Reading mutations at the interface of an antibody and a HEAT repeat protein

The target is a HEAT repeat domain-containing protein from an Acidobacteriota bacterium, possibly just one domain of it.

Target sequence: MTWTGQLDQPSGEVVAALLDALMHDPNVNVRLATIDALERFATREEVKRGTIQAVQRQPSPLVQIALIDFMVKTNERESVPALQRLAMDPQVNDAVRARAAWGLQQLG

The binder is an antibody Fv, with a heavy chain (HC) and a light chain (LC).

Starting design: VH: EVQLVESGGGLVQPGGSLRLSCAASGYTSKYTFMNWVRQAPGKGLEWVGMIFLLNGSTRYNQKFKDRFTISVDKSKNTLYLQMNSLRAEDTAVYYCARLDYSRGGPYFDYWGQGTLVTVSS VL: DIQMTQSPSSLSASVGDRVTITCRASKTVYSFLAWYQQKPGKAPKLLIYSASRLQSGVPSRFSGSGSGTDFTLTISSLQPEDFATYYCQQYFDGPHTFGQGTKVEIK

Folding the sequences together gives this model.
Amino acid sequence: MTWTGQLDQPSGEVVAALLDALMHDPNVNVRLATIDALERFATREEVKRGTIQAVQRQPSPLVQIALIDFMVKTNERESVPALQRLAMDPQVNDAVRARAAWGLQQLG
Amino acid sequence: EVQLVESGGGLVQPGGSLRLSCAASGYTSKYTFMNWVRQAPGKGLEWVGMIFLLNGSTRYNQKFKDRFTISVDKSKNTLYLQMNSLRAEDTAVYYCARLDYSRGGPYFDYWGQGTLVTVSS
Amino acid sequence: DIQMTQSPSSLSASVGDRVTITCRASKTVYSFLAWYQQKPGKAPKLLIYSASRLQSGVPSRFSGSGSGTDFTLTISSLQPEDFATYYCQQYFDGPHTFGQGTKVEIK
Repeated sequence: MTWTGQLDQPSGEVVAALLDALMHDPNVNVRLATIDALERFATREEVKRGTIQAVQRQPSPLVQIALIDFMVKTNERESVPALQRLAMDPQVNDAVRARAAWGLQQLG
Repeated sequence: EVQLVESGGGLVQPGGSLRLSCAASGYTSKYTFMNWVRQAPGKGLEWVGMIFLLNGSTRYNQKFKDRFTISVDKSKNTLYLQMNSLRAEDTAVYYCARLDYSRGGPYFDYWGQGTLVTVSS
Repeated sequence: DIQMTQSPSSLSASVGDRVTITCRASKTVYSFLAWYQQKPGKAPKLLIYSASRLQSGVPSRFSGSGSGTDFTLTISSLQPEDFATYYCQQYFDGPHTFGQGTKVEIK
């Protein structure tokens, strides 16, 4: 039985497309929807890395907050260093800083 | 439950200094922002500044820059507001508060009862 | 600094009336806006956060709406305990400015 690896490839292509949309789609609502769709793939290393990269680069504070909420919901403890940087950065708006601080409290 | 109690208010002459204290009882996470807010008699609320408990970083309303300093003594679970070069317009009730608006869970805002500072000759 | 302008400064209303208070920001605060109620001699009490989210323990007659620069607090049927001063506050960025307040008085 060799198709077990083939089952992983379709999921990998879906994840890559979602992460690409998260990083590059100009529509905030599309980016928010991709975060919801990534939830079922949250244990994948590429999702962890991609969401951590995205939270630091998003121009929309709404997308940043949705990513922080995603990280808390999925218990993504690898995000802790990125959330610390956001919470401590005085150039980040205070709403995102406060949400990152809340995320740190939740992830313990 | 969290309780916040301000103290240290009183009468002071113009140009004087005063240190307000805010004692916190109950658990306060190191990931908490603590705030000072003031209200002059018959006037509205005015945000003074905040401190992030994790690293002690502060942010101030520019109106108070160089005159007011926020600090915390974590061993005493106490927030401070050092006020220097006081003016009559600094007469107000001063509140300490936990104003955390980015909530996904059962956070409550917590305010003290306030402490009155009167700046008068 | 982001300026917050409330309207009206005061209003008179009767029990049962629908009351609407507006708040305008000088630039976008997205949805990072809170509404507070304050009664004489008391600390403010949080009613609404994130523009439209009702704080725990706050009666459902209170609602908030808006995003960006224009926000509204609505009391659907005013009760005797609702006569107070109401403040909006933006918390998008510092300083976390309050509106000047709206006093709701008994007619």

The site is mostly helical, taking in Pro61, Leu62, Ile65 and the stretch from Ala87 to Gln105, which includes a loop. Binder residues always carry HC or LC, and unlabelled residues are the target's. Numbering runs sequentially along each chain and follows no antibody scheme.

All structures and binding effects here are computed estimates that only experiments could confirm. Each candidate is built on, and compared with, the current lead, initially the starting design.

What does LC His96→Lys do? The histidine, in CDR-L3, rests against Asp94 and hydrogen-bonds to it.

Result: Predicted binding is weaker, with no reliable bound structure, so the lead stays. Lysine could pair with an aspartate in principle, but the compact ring probably places its hydrogen bond better than a long, flexible chain can.

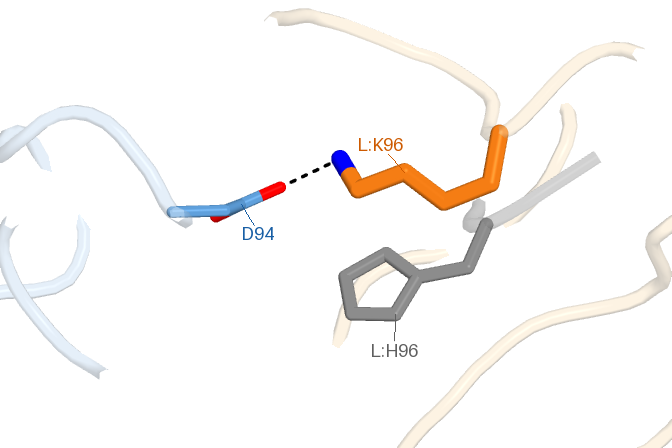
LC His96→Lys beside Asp94, with the old side chain in gray, the new one in orange and target residues in blue. Each close-up shows one of several predicted models, with close polar atoms joined by dashes; the text counts only contacts that most of the models share.

Next comes HC Asn55→Asp, in CDR-H2, where the asparagine lies against Met88. Does adding a charge matter?

Result: Predicted binding is essentially unchanged, and the mutation is not kept. Aspartate still meets Met88, although HC Met50 loses touch with Asp94. The similar shape seems sufficient here.

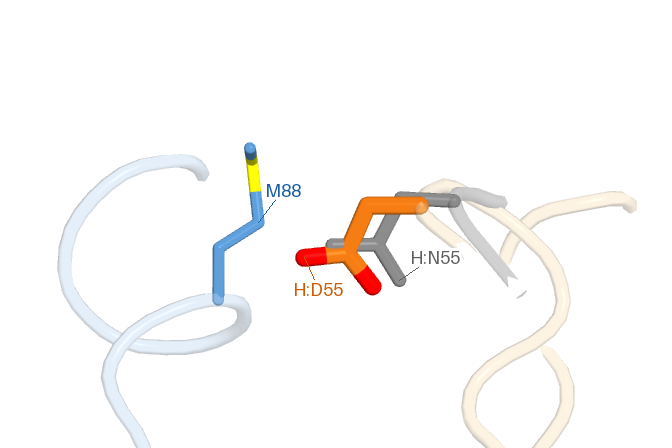
HC Asn55→Asp with Met88.

HC Phe33, in CDR-H1, presses against Arg97 and Ala101. What follows from HC Phe33→Leu?

Result: Computed binding falls sharply, and the complex cannot be modelled with confidence. Leucine is hydrophobic too, but presumably cannot cover the helix as a broad, flat ring does.

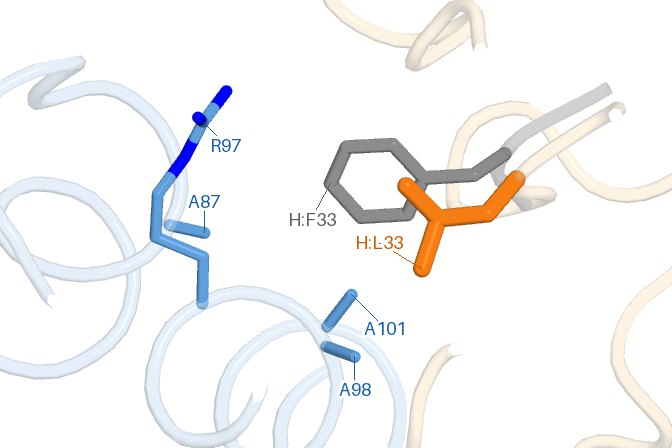
HC Phe33→Leu with Ala87, Arg97, Ala98 and Ala101.

What about HC Thr32→Val, HC Arg103→Glu and HC Tyr107→Arg together? The first is in CDR-H1, the others in CDR-H3, and none steadily touches the target.

Result: Predicted binding is much weaker, and no dependable pose emerges. Lost contacts cannot explain this. The changes may disturb loop shape or charge balance, but their effects cannot be separated.

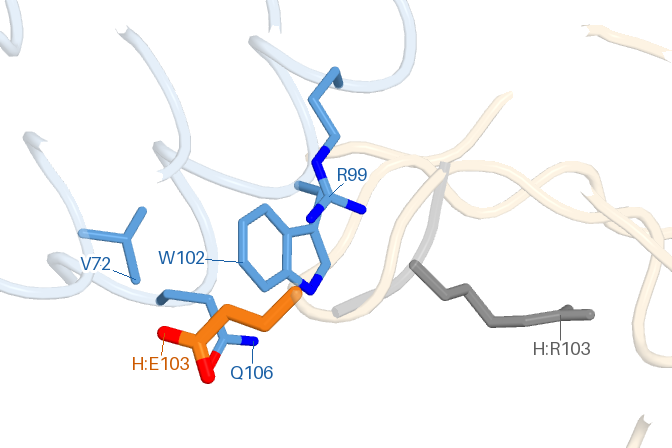
HC Arg103→Glu, overlaid on the earlier design's pose, with Val72, Arg99, Trp102 and Gln106.

How does a candidate with HC Asp100→Glu, HC Tyr107→Asn and LC Phe32→Tyr fare? The HC residues make no steady target contact, while LC Phe32, in CDR-L1, sits against Ile65 and Ala95.

Result: Computed binding drops steeply, leaving the binder's placement uncertain. A hydroxyl may be unwelcome on that nonpolar patch, though either CDR-H3 change could also be responsible.

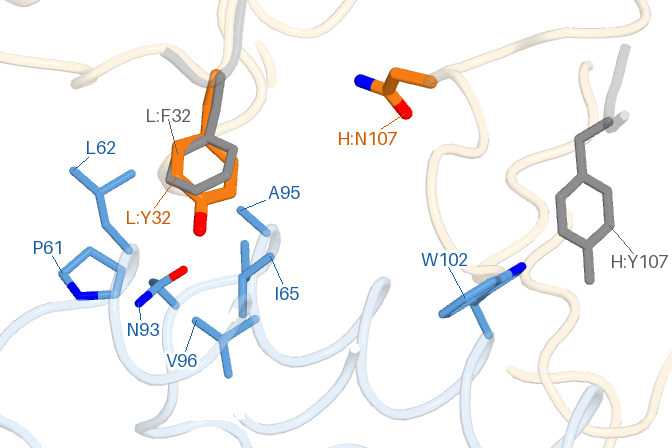
LC Phe32→Tyr and HC Tyr107→Asn, overlaid on the earlier design's pose, with target residues including Ile65, Ala95 and Trp102.

LC Tyr91, in CDR-L3, only grazes Ala95. What happens with LC Tyr91→Leu?

Result: Predicted binding is stronger, and this candidate becomes the current lead. Leucine also only grazes Ala95. The gains appear on the other chain, where HC Tyr101 now lies against Ala98, hydrogen-bonds to Gln105 and uses its backbone to bond to Arg99. The smaller side chain may let CDR-H3 settle against the helix.

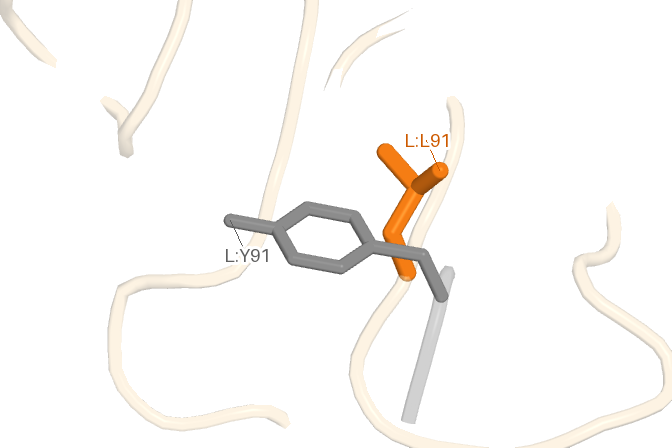
LC Tyr91→Leu, with no target residue near enough to be drawn.

And its neighbor, with LC Phe92→Arg? The phenylalanine contacts Pro61 and Asn93, while its backbone hydrogen-bonds to Asn93 and to the backbone of Ala95.

Result: Predicted binding is greatly reduced, with no trustworthy pose. Arginine has the same backbone groups, so the likely problem is trading a ring that stacks against proline for a flexible, charged chain.

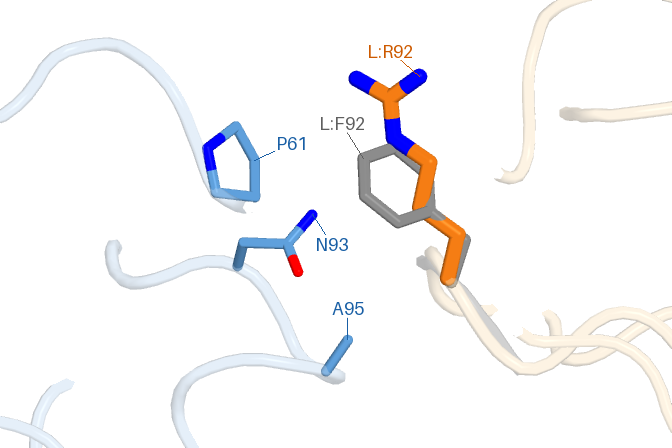
LC Phe92→Arg with Pro61, Asn93 and Ala95.

Consider HC Tyr31→Val, HC Arg59→Tyr and HC Ser102→Tyr. HC Tyr31 covers Ala101, Leu104 and Gln105, bonding to the last through its own backbone. HC Arg59, in CDR-H2, salt-bridges Asp94 and bonds to the Pro90 backbone, despite the like charge of Arg97 nearby. HC Ser102 brushes Trp102. What is the net effect?

Result: Computed binding goes far down, and the bound arrangement is unresolved. Removing both an aromatic surface and a salt bridge is plausibly costly, but no mutation can be singled out.

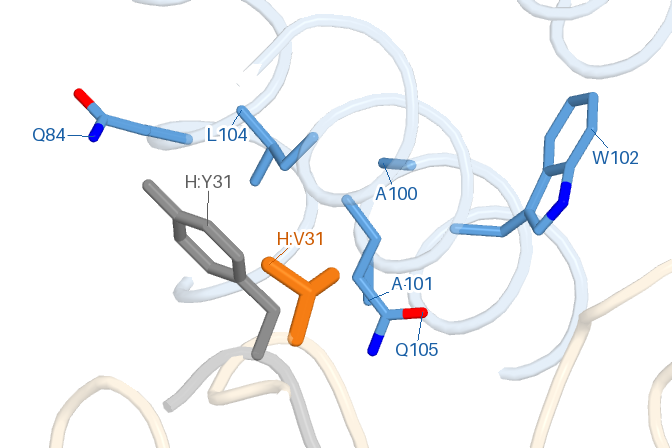
HC Tyr31→Val, overlaid on the earlier design's pose, with target residues including Ala101, Leu104 and Gln105.

Return to the ring lying on Arg97 and Ala101. What does HC Phe33→Gln do?

Result: Predicted binding is reduced. Glutamine makes only glancing contact with Arg97, Ala98 and Ala101. Leucine's predicted loss was larger, though from a different lead, so polarity alone is an unlikely explanation. Both results suggest that the ring's shape matters.

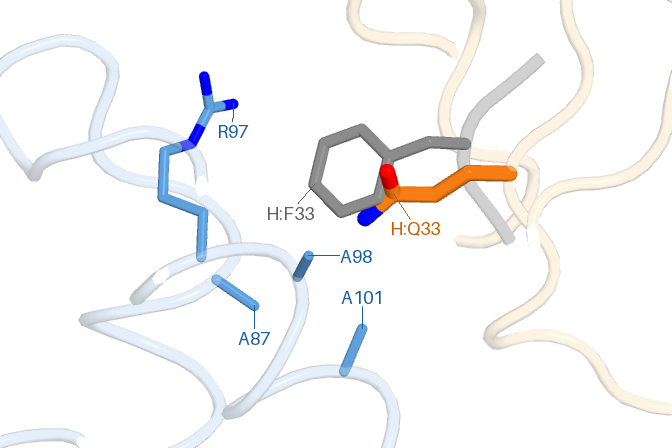
HC Phe33→Gln with Ala87, Arg97, Ala98 and Ala101.

Suppose we combine HC Leu54→Trp, LC Gly94→His and LC His96→Thr. The leucine touches Met88, and both the glycine backbone and the histidine hydrogen-bond to Asp94. Which way does the prediction move?

Result: Predicted binding weakens greatly, and no convincing complex forms in the model. Replacing the histidine again coincides with a loss, though added bulk at either other position could contribute.

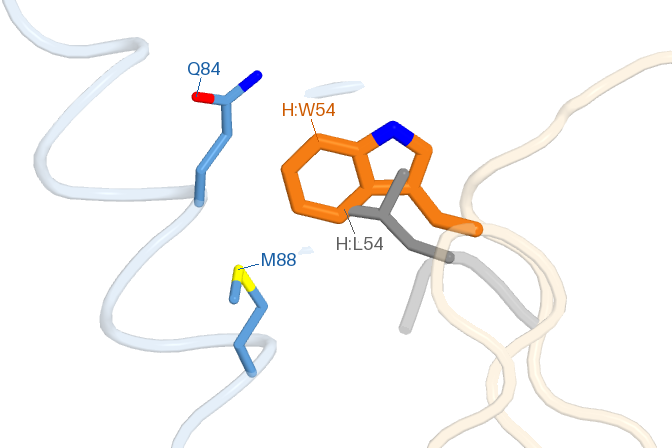
HC Leu54→Trp with Gln84 and Met88.

What of HC Phe52→Leu, HC Arg59→Lys and LC Tyr30→Phe? HC Phe52 spans Ala87, Met88 and Ala101, HC Arg59 engages Asp94 and the Pro90 backbone, and LC Tyr30 rests on Leu62.

Result: Computed binding declines heavily. Leucine reaches only Ala87. Lysine keeps the salt bridge but loses the bond to Pro90, and HC Tyr101 no longer leans on Gln105. The Leu62 contact survives. This points toward the HC mutations without isolating either: leucine covers less surface, and lysine lacks arginine's spread of hydrogen-bond donors.

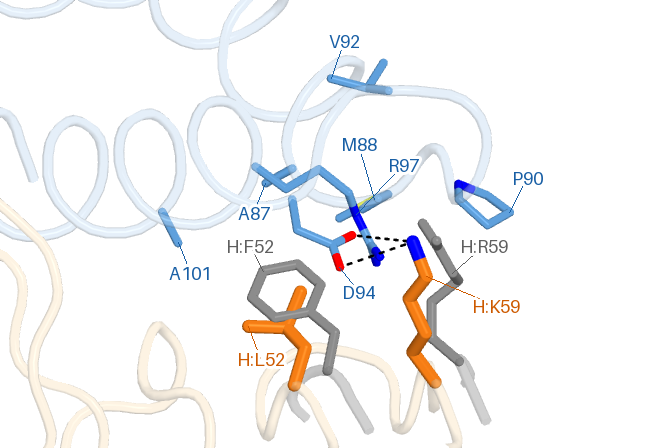
HC Arg59→Lys and HC Phe52→Leu with target residues including Ala87, Met88, Pro90 and Asp94.

Now take HC Ser29→Gln, HC Ser102→Arg and LC Asp93→Thr. The serines touch Gln105 and, faintly, Trp102, respectively, while the aspartate sits near the like-charged Asp94. How does this come out?

Result: Predicted binding is far weaker, and the pose is uncertain. Any relief of repulsion may be outweighed by crowding where the small serines were, but the contacts do not settle the cause.

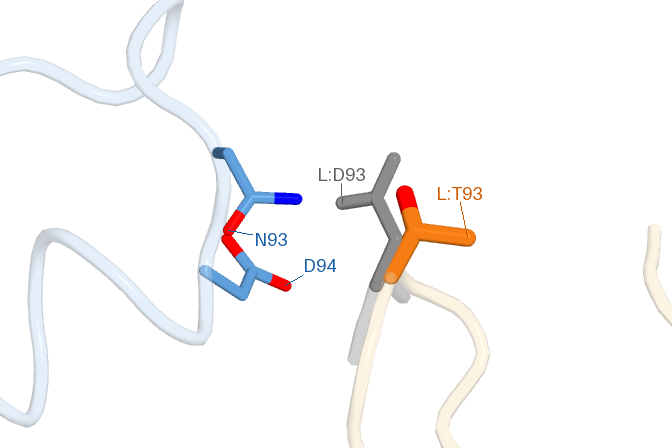
LC Asp93→Thr, overlaid on the earlier design's pose, with Asn93 and Asp94.

What happens with HC Tyr31→Phe, LC Phe32→Met and LC Gly94→Leu? The tyrosine lies along Ala101, Leu104 and Gln105, the phenylalanine meets Ile65 and Ala95, and the glycine backbone bonds to Asp94.

Result: There is a large fall in computed binding, with no well-defined complex. A lost hydroxyl, a lost ring and a greasy side chain beside Asp94 are all possible causes.

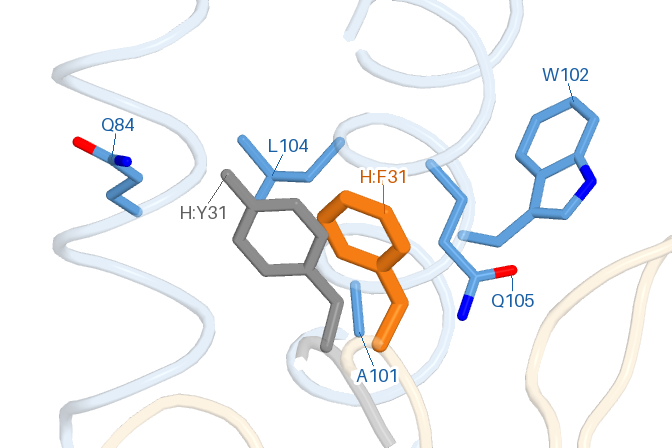
HC Tyr31→Phe, overlaid on the earlier design's pose, with target residues including Ala101, Leu104 and Gln105.

What happens with HC Leu99→Glu, HC Arg103→Gly and LC Gly94→Ser? In CDR-H3, the leucine skims Ala98 and the arginine has no steady target contact. The glycine's backbone bonds to Asp94.

Result: Computed binding goes up, making this the current lead. Glutamate forms a salt bridge with Arg97, serine rests against Asp94 in place of the backbone bond, and the new glycine has no steady contact. HC Thr32 gains a hydrogen bond to Gln105, HC Met50 meets Arg97, and HC Leu54 shifts from Met88 to Gln84. Meanwhile HC Phe52 leaves Ala101, and HC Ser57 loses a hydrogen bond to Arg97. Pairing with Arg97 is an appealing explanation, but the credit belongs to the mutations jointly.

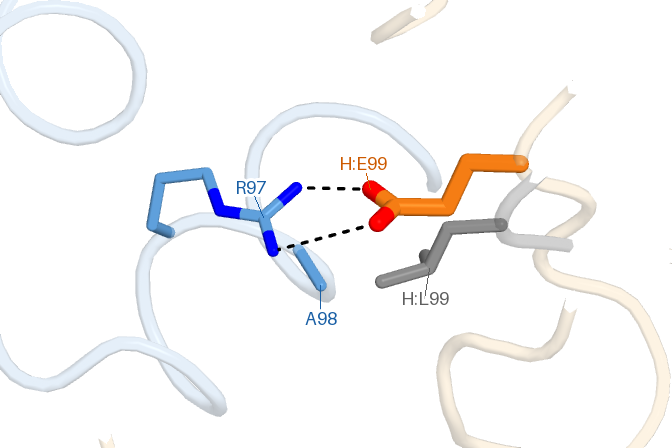
HC Leu99→Glu with Arg97 and Ala98.

LC Tyr30 touches Leu62, LC Phe32 touches Ile65 and Ala95, and LC Ser94 touches Asp94. What do LC Tyr30→Ile, LC Phe32→Leu and LC Ser94→Phe bring?

Result: Predicted binding is sharply reduced, and the model finds no secure placement. Branched chains may cover the hydrophobic patch less well than rings, or phenylalanine may crowd Asp94.

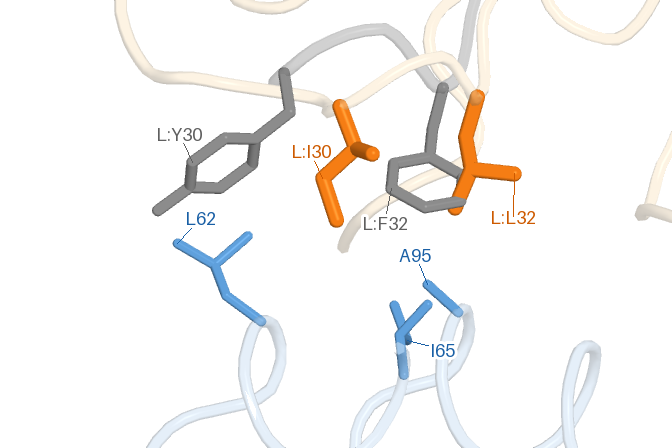
LC Phe32→Leu and LC Tyr30→Ile with Leu62, Ile65 and Ala95.

HC Ser57, in CDR-H2, now sits against Met88. How does HC Ser57→Asp compare?

Result: Computed binding goes down a long way. Aspartate scarcely reaches Met88. That small contact change hardly explains so large a loss, and the cost may lie in partly burying a charge. The same side chain made little difference at nearby HC position 55, so exact location appears to matter.

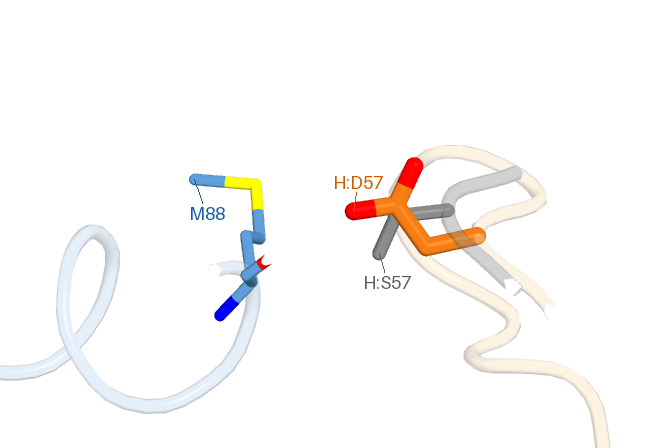
HC Ser57→Asp with Met88.

What about HC Gly104→Gln, where the CDR-H3 backbone hydrogen-bonds to Arg99?

Result: Predicted binding is weaker. Glutamine keeps that bond and adds contact with Arg99, and LC Ser94 gains a hydrogen bond to Asp94, while HC Ser57 loses Met88. The contacts do not account well for the decline. Perhaps the loop needs glycine's conformational freedom.

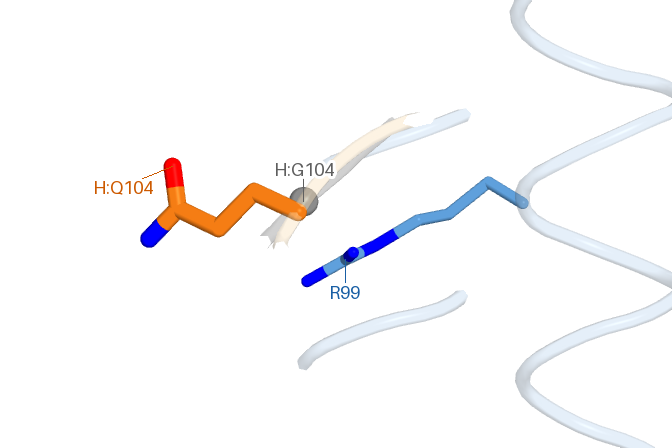
HC Gly104→Gln with Arg99.

Consider HC Tyr31→Phe, HC Phe33→Val and HC Tyr101→His. HC Tyr31 meets Leu104 and Gln105, HC Phe33 meets Ala87, Arg97 and Ala101, and HC Tyr101 spans Ala98, Ala101, Trp102 and Gln105. What do we expect?

Result: Predicted binding is much reduced, and the binder shifts on the target. Phenylalanine just brushes Gln105, valine just brushes Ala98, and histidine retains only Ala98 and Trp102. Several CDR-H2 contacts rearrange, and HC Thr32 loses its bond to Gln105. Thinner aromatic coverage of the helix is a likely reason, although the individual shares are unknown.

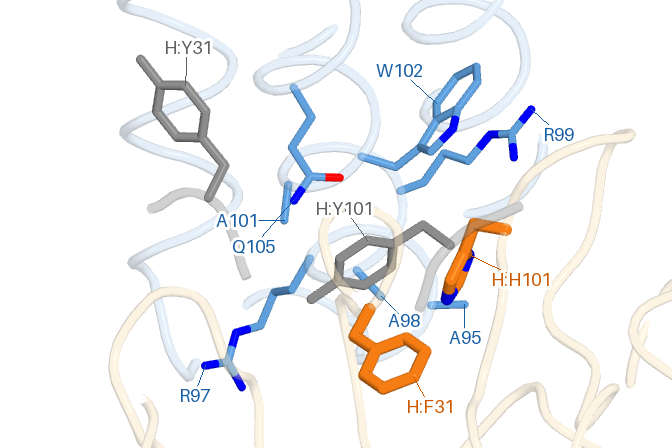
HC Tyr101→His and HC Tyr31→Phe with target residues including Ala98, Ala101, Trp102 and Gln105.

The best design overall is therefore the lead carrying LC Tyr91→Leu, HC Leu99→Glu, HC Arg103→Gly and LC Gly94→Ser. Its predicted binding is far stronger than the starting design's, and its interface is modelled with confidence.

Final design: VH: EVQLVESGGGLVQPGGSLRLSCAASGYTSKYTFMNWVRQAPGKGLEWVGMIFLLNGSTRYNQKFKDRFTISVDKSKNTLYLQMNSLRAEDTAVYYCAREDYSGGGPYFDYWGQGTLVTVSS VL: DIQMTQSPSSLSASVGDRVTITCRASKTVYSFLAWYQQKPGKAPKLLIYSASRLQSGVPSRFSGSGSGTDFTLTISSLQPEDFATYYCQQLFDSPHTFGQGTKVEIK

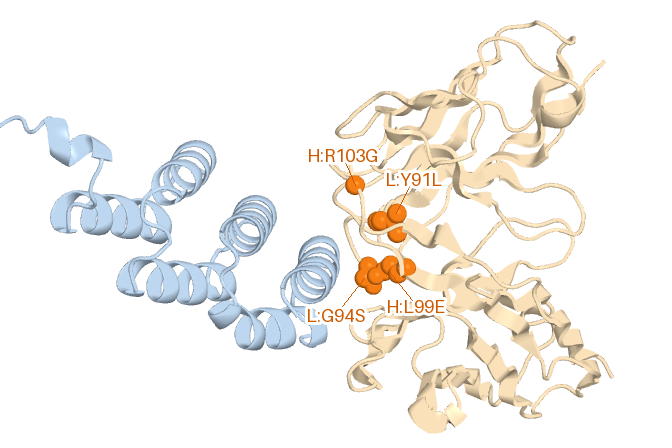
The whole final complex, with the target in pale blue, the binder in pale orange and side chains that differ from the start as orange spheres.

So what does this target want? The predictions favor broad aromatic side chains on its helical surfaces. Single mutations support HC Phe33 over Arg97 and Ala101, and LC Phe92 at Pro61 and Asn93. Contacts and combined mutations suggest similar roles for HC Tyr31 and HC Tyr101 around Gln105, HC Phe52 at Ala87 and Met88, and LC Tyr30 and LC Phe32 on Leu62 and Ile65.

The favored design also gives the target's charges well-placed partners: HC Arg59 and LC His96 for Asp94, and HC Glu99 for Arg97. It has small residues at HC positions 57, 103 and 104 and LC position 94, plus leucine at LC position 91, which seems to act indirectly.

The predictions argue against giving up the contacting rings, putting aspartate at HC position 57, replacing HC Gly104 with glutamine, or assuming that lysine can stand in for the histidine beside Asp94. Bulky residues at LC position 94 also look risky, although they appear only alongside other mutations.